# Minibinder design against a DUF4375 domain-containing protein

The target was a DUF4375 domain-containing protein from Planctomycetaceae.

Target sequence: MSERLEEKTNPLMEAVTSDARWELEDELLVQVLGFTLYGYAFGVGRVIFLMDVEDINASVAGQLAALGVGPKYAQGLVEAAFECFMNEEDQSVHSQLVNIGHSHIASEDLSECVESIFKNTETLREHME

Starting binder: VKLYANMSSKILRMARRLGIRIARMKDEEAAEEMSEKFLEILRSHPEGESDEEILELLEELKREFQ

Predicted starting complex, target first:
């Protein structure tokens, strides 16, 4: 069931985690990746494949946990991202990241999505000074 | 804060609304049809369609499936 979804999300995760800028200890980067990944996975999983949301959420949480973050942390991030996406009135930074990921569901080349993850991490880091 | 994105924030918000609408549709055949048209619109942006054209296409799709 989640195999079709992971065929779409694995290239994104490989491109991000193989990038020289990737650091698991950078919590902000992990959050930007998580919210962006969720938007992409929700769109692919629910909009294209009509997968149950519960299965999408479990797959994304599992993928984040496989990076080395704690399982409860990954689950909490996915729950927050789901709530951001489903609330049409939410204009927070987290909601914007989910929207960006969702906008790539039809893309053949995810390089722009990967670049957005790193650029937005730096933009947010500067905003938080 | 302005984030790096391939589409304007207006388009991103409209795309989310359509994604939610498709995700909540009970008629699976209609959801598949709407999803196919939605994907075609998203694919057209890298081909040089303007933000205004993309937004109008999304609005038309929204009206078609109300």

All structures and binding outcomes described here were predicted computationally, not measured.

## A5→N / R16→A

In the starting design, the binder's loop residue A5 lay against target I100. R16, on the binder's first helix, hydrogen-bonded to target S95 and the backbone of C84, N87 and D90, while touching F85, E88 and N99.

The candidate ranked far worse than the start. N5 still reached target I100, but A16 kept only F85, and binder N6 shifted from target S103 and H104 to E112. Losing the arginine's hydrogen bonds was a likely cost, possibly compounded by the disturbed loop.

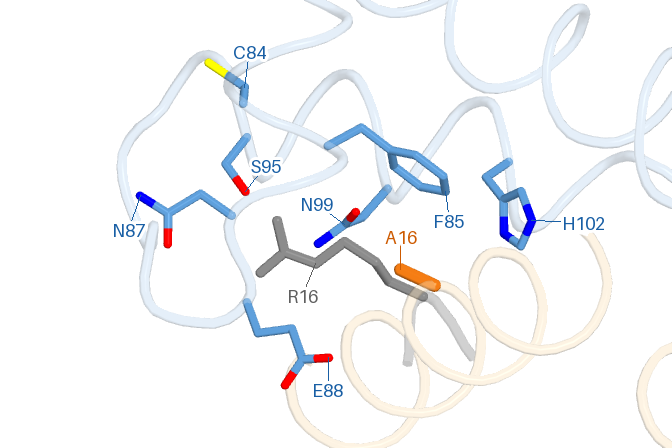
R16→A, with the old side chain in gray, the new one in orange and target residues including C84, F85 and S95 in blue. The close-ups each come from a single predicted structure, whose polar contacts are dashed; some don't hold up in repeat predictions, and the text doesn't count them.

## L3→M / R16→A

The same replacement of R16 was paired with a change at binder L3, which nestled among target Q96, L97, I100, N120 and L124.

This pair was predicted to diminish binding. M3 retained those neighbors except I100, and A16 again touched only target F85. Suspicion fell on the shared loss of arginine, although that replacement was not tested alone.

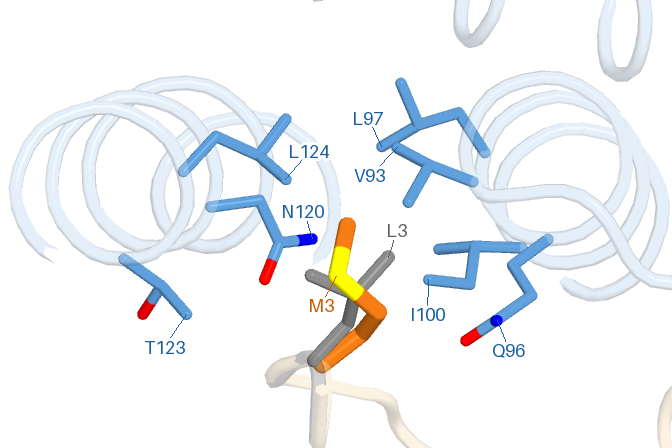
L3→M among target residues including Q96, L97, I100 and L124.

## R16→Y / F38→I

Tyrosine replaced the hydrogen-bonding R16, and isoleucine replaced F38, which met target V47 and H102 from the binder's second helix.

The candidate scored far below the start. The binder could not be placed reliably on the target, so there were no contacts to explain the result or divide the blame.

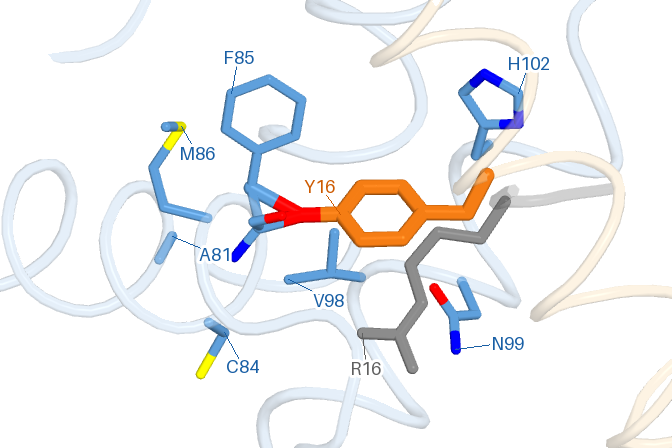
R16→Y with target residues including C84, F85 and N99.

## N6→E / R43→M

The binder's N6 hydrogen-bonded to target S103 and touched H104, whereas R43, on the second helix, only grazed target A106.

The result was expected to be a weaker binder. E6 left S103 and H104 for target E112, while M43 remained as peripheral as the arginine. A lost hydrogen bond and two neighboring acidic side chains made position 6 the more plausible cause.

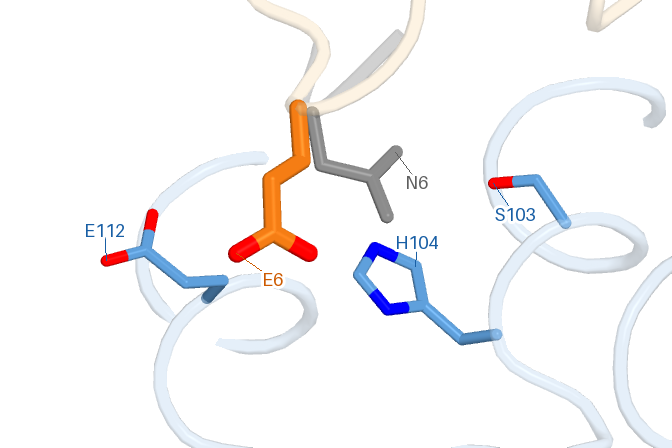
N6→E near target S103, H104 and E112.

## V1→N / R16→Y / R24→F

Tyrosine again replaced R16, now alongside changes to binder V1, which rested on target H127, and binder R24, which brushed target M86.

Together they ranked far worse than the start. N1 kept the H127 contact and F24 settled against M86. Y16 hydrogen-bonded to the backbone of target F85 and E88 but reproduced none of the arginine's bonds. A rigid ring with a hydroxyl probably could not stand in for a guanidinium group, which donates hydrogen bonds in several directions, though the other replacements may have contributed.

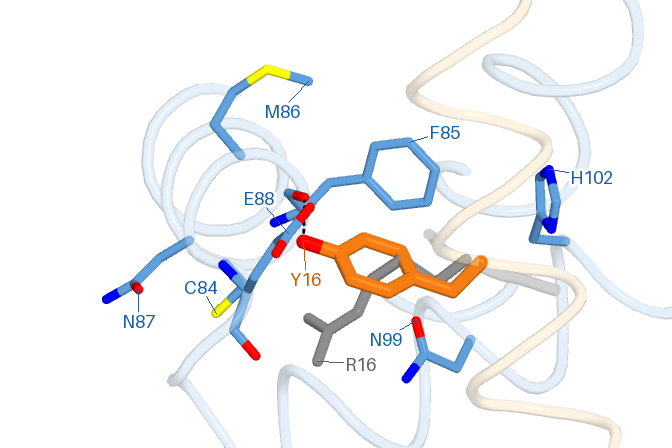
R16→Y beside target residues including F85, E88 and N99.

## P46→A

P46, in the binder's second helix, had no persistent contact with the target.

Alanine was predicted to improve binding, and this candidate became the current lead. A46 made no lasting contact either, but binder M7 now reached target S103, and binder R24 met target M86. Proline lacks the backbone NH used in helical hydrogen bonding, so its removal may have helped indirectly through a more regular helix.

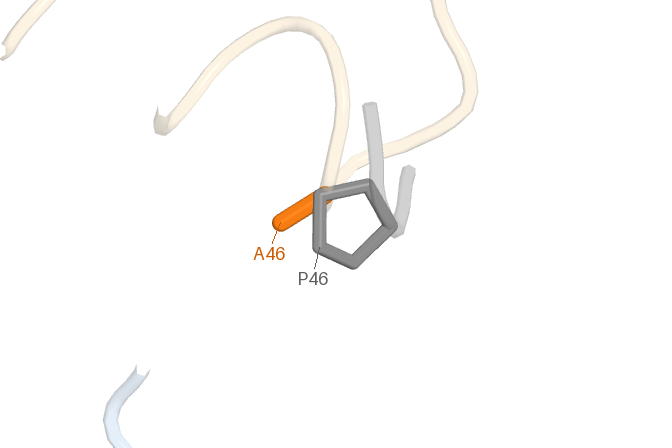
P46→A, with no target residue near enough to be drawn.

## S35→I

On the binder's second helix, S35 touched target V47 and hydrogen-bonded to its backbone.

Isoleucine scored far below the current lead. It still touched V47 but could not form that bond, and binder A23 and R24 lost their contacts with target F42 and M86, respectively. The branched side chain may have been too bulky for so close an approach, pushing the neighboring helix off the surface.

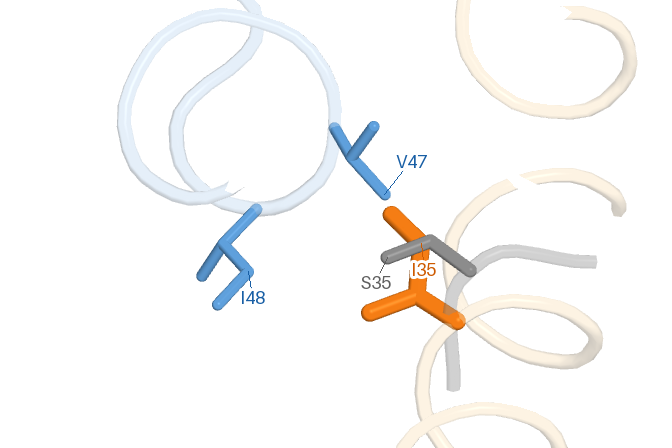
S35→I next to target V47 and I48.

## V1→S

The binder's first residue, V1, leaned on target H127.

With serine there, the ranking was essentially unchanged, and valine was kept. S1 only skimmed target T123 and H127, suggesting that a hydrophobic contact at this terminus contributed little.

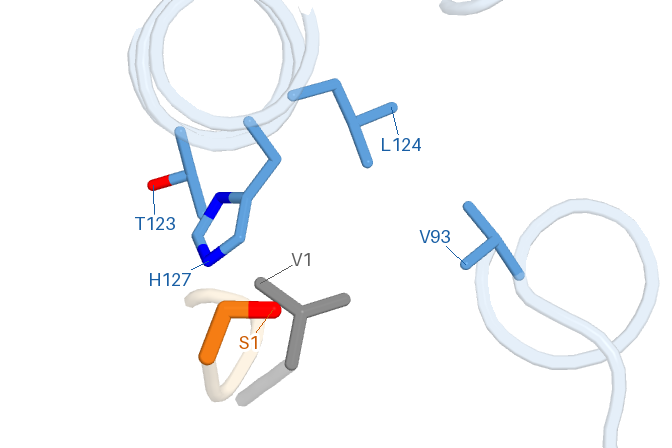
V1→S near target residues including T123 and H127.

## V1→L / R16→Y

In the current lead, V1 touched target H127, and R16 hydrogen-bonded to target S95 and the backbone of C84, F85, N87 and D90.

Replacing both was predicted to impair binding. L1 preserved the H127 contact, while Y16 bonded to the backbone of target F85, N87 and E88 but missed C84, D90 and S95. Since position 1 had tolerated serine, the tyrosine was the likelier liability.

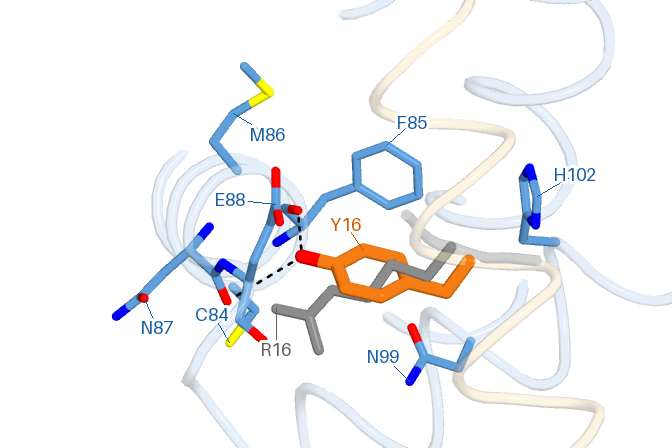
R16→Y with target residues including F85, N87 and E88.

## G19→I / I20→V / L39→F

On the binder's first helix, G19 scarcely reached target F42, V47 and H102, and I20 lay against target F85, M86 and E88. On the second, L39 contacted target I48 and I105.

The candidate ranked better and became the current lead. I19 engaged target F42, F85 and H102, V20 kept the isoleucine's partners, and F39 lay over target I48 and A106. Filling the space beside glycine with a hydrophobic side chain facing aromatic rings was an attractive explanation, but none of the three replacements was isolated.

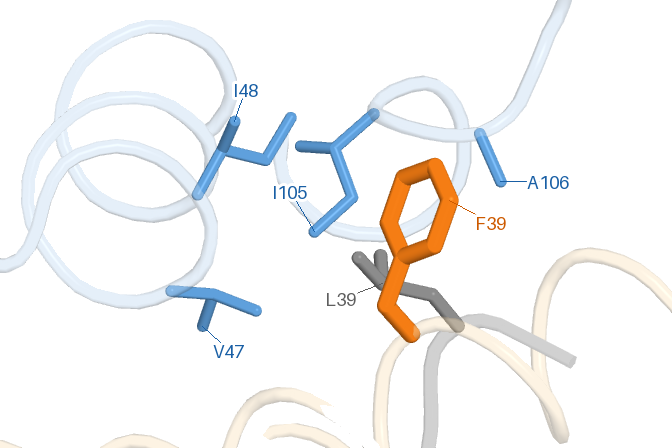
L39→F beside target V47, I48, I105 and A106.

## Y4→K

The binder's loop residue Y4 hydrogen-bonded to target E112, lay along S116 and K119, and bonded through its own backbone to N120.

The lysine candidate scored below the current lead. K4 made only glancing contact with target I100 and N120, and binder L3 lost I100, although the loop gained backbone hydrogen bonds to target Q96. In this design, those gains apparently did not make up for the tyrosine's interactions.

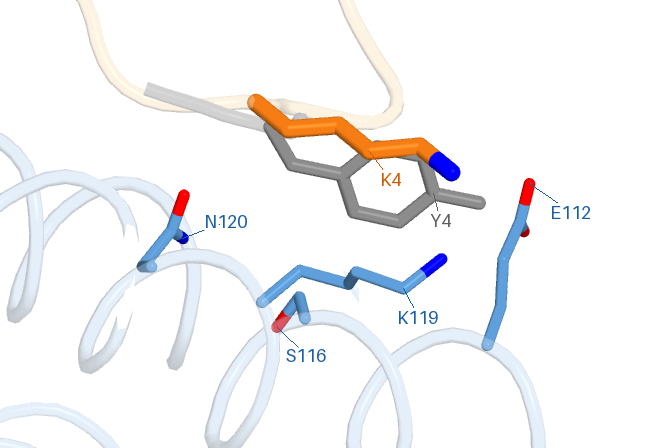
Y4→K with target E112, S116, K119 and N120.

## R13→N / L42→A

R13, on the binder's first helix, made marginal contact with target N99, and L42, on the second, rested against target I105.

The pair was predicted to boost binding and was carried forward as the current lead. N13 hydrogen-bonded to N99, while A42 merely brushed target A106. The binder's backbone also gained bonds from V1 and L3 to target Q96 and from L12 to target H102, though R16 lost those to target F85 and N87. The shorter side chains may have let the binder seat differently, but their separate contributions remained unknown.

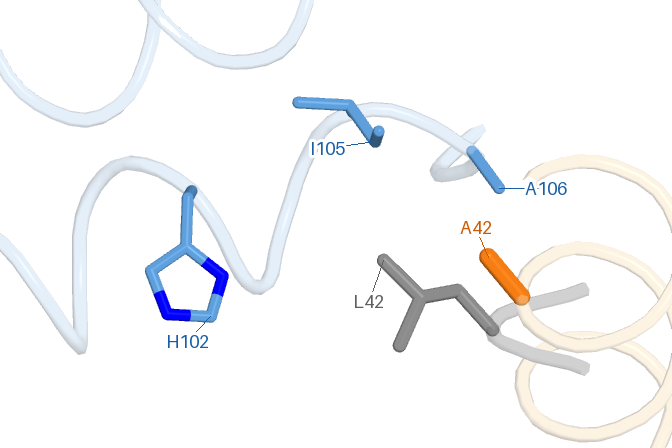
L42→A near target H102, I105 and A106.

## Y4→K with N13 and A42 in place

Lysine was tried again in the updated lead, where Y4 touched target S116 and kept its backbone bond to N120, but no longer engaged E112 or K119.

The candidate ranked about level with the current lead and was not adopted. K4 again only grazed target I100 and N120. The tyrosine probably had less to lose here, which would explain why the same replacement fared differently in two related designs.

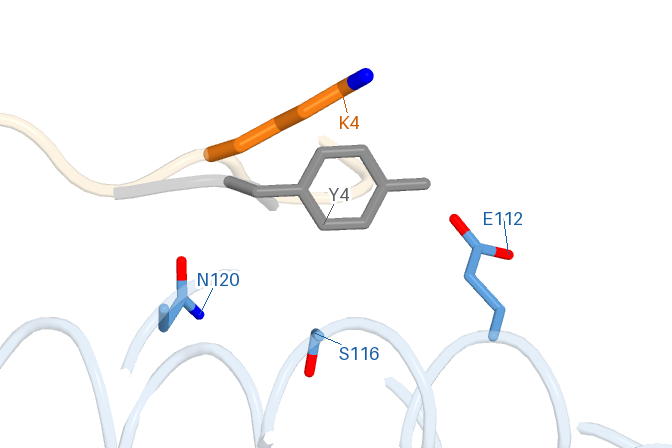
Y4→K with target E112, S116 and N120.

## F38→L

The binder's F38 spanned target V47 and I105.

Leucine left predicted binding about the same, and phenylalanine stayed. L38 had only a faint contact with V47, so the ring's reach across this hydrophobic patch appeared dispensable in this design.

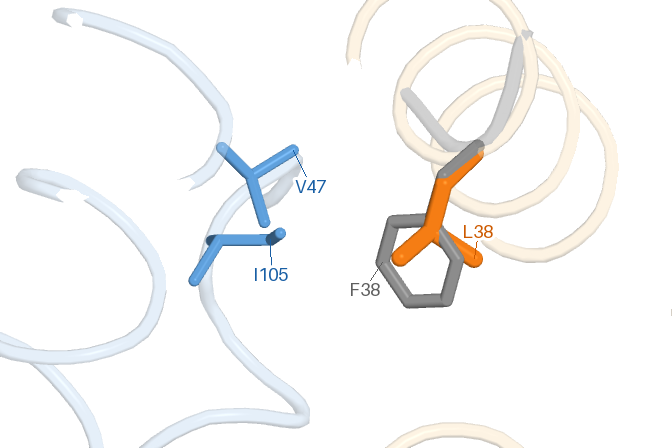
F38→L beside target V47 and I105.

## I11→V / A15→Q / R43→Q

Binder I11 had no regular partner on the target, A15 lightly touched target H102, and R43 lay against target A106.

The candidate scored on a par with the current lead, which was retained. V11 stayed out of the interface, Q15 pressed against H102, and Q43 largely withdrew from A106. Binder R16 gained a bond to the backbone of target N87 but lost its S95 bond and its packing against N99 and H102. Gains and losses may have canceled.

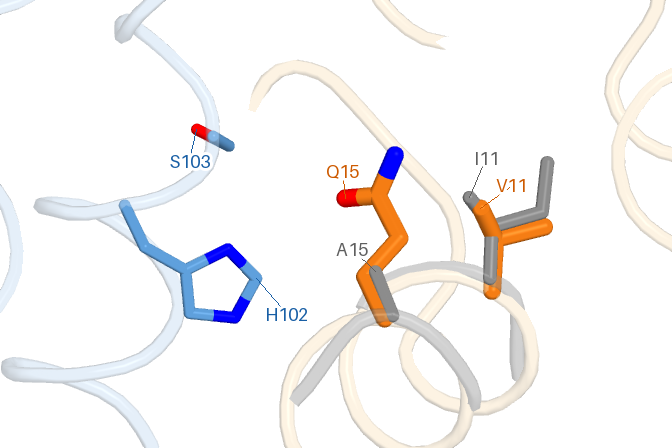
A15→Q and I11→V with target H102 and S103.

## Y4→F

This replacement removed the hydroxyl from binder Y4, which touched target S116 and bonded through its backbone to N120.

The result was expected to be neither a stronger nor a weaker binder, and tyrosine remained. F4 preserved both interactions, consistent with a hydroxyl that no longer had a partner on the target.

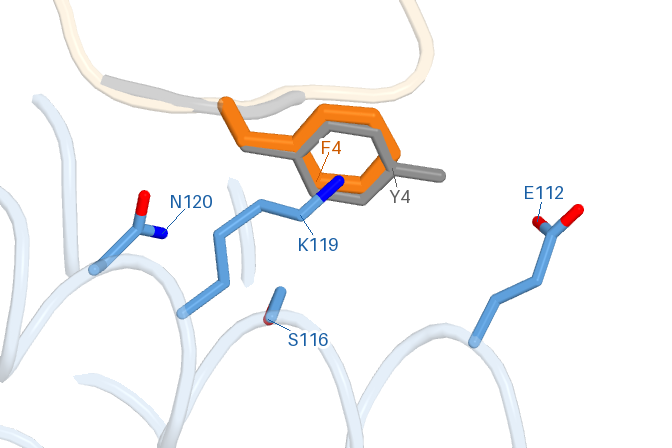
Y4→F near target E112, S116, K119 and N120.

## N6→H / L12→Y / I19→Y

Binder N6 bonded to target S103 and touched H104. L12 contacted target N99 and S103, with a backbone bond to H102, and I19 sat among target F42, V47, F85 and H102.

The candidate ranked far worse than the current lead, and the prediction yielded no dependable arrangement of the complex. Larger rings at these interface positions may have caused crowding, but no contacts were available to confirm this or single out one replacement.

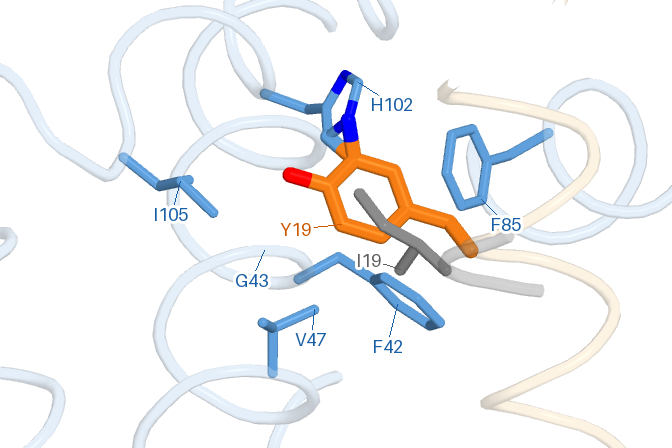
I19→Y with target residues including F42, V47, F85 and H102.

## P46→A / G19→I / I20→V / L39→F / R13→N / L42→A

The best design overall carried these six replacements. It ranked far better than the start, and its interface was predicted with confidence.

Final binder: VKLYANMSSKILNMARRLIVRIARMKDEEAAEEMSEKFFEIARSHAEGESDEEILELLEELKREFQ

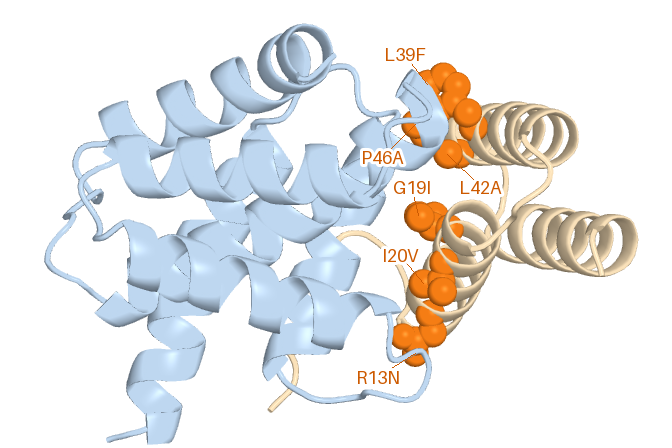
The final complex, with the target in pale blue, the binder in pale orange and side chains that differ from the start as orange spheres.

## What the predictions favored

The predictions favored arginine at binder position 16, hydrogen-bonding to target S95, N99 and the backbone of C84 and D90. Every candidate with alanine or tyrosine there ranked worse, though each carried other replacements too. Small polar residues also suited the interface: binder N6 at target S103, N13 at target N99, and S35 close against target V47.

Hydrophobic contact came from binder L3 near target L97 and L124, I19 and V20 around target F85, and F39 over target I48, I105 and A106. The binder's I19, V20 and F39 were supported only as a group, as were N13 and A42, whereas alanine in place of proline at 46 helped on its own.

Binder positions 1, 11, 15 and 43 showed some tolerance, 38 accepted leucine, and 4 accepted change once its tyrosine no longer engaged target E112 and K119. The predictions argued against removing R16, placing a bulky branched residue at 35, or introducing rings at 6, 12 and 19 together, and more tentatively against an acidic residue at 6, near target E112.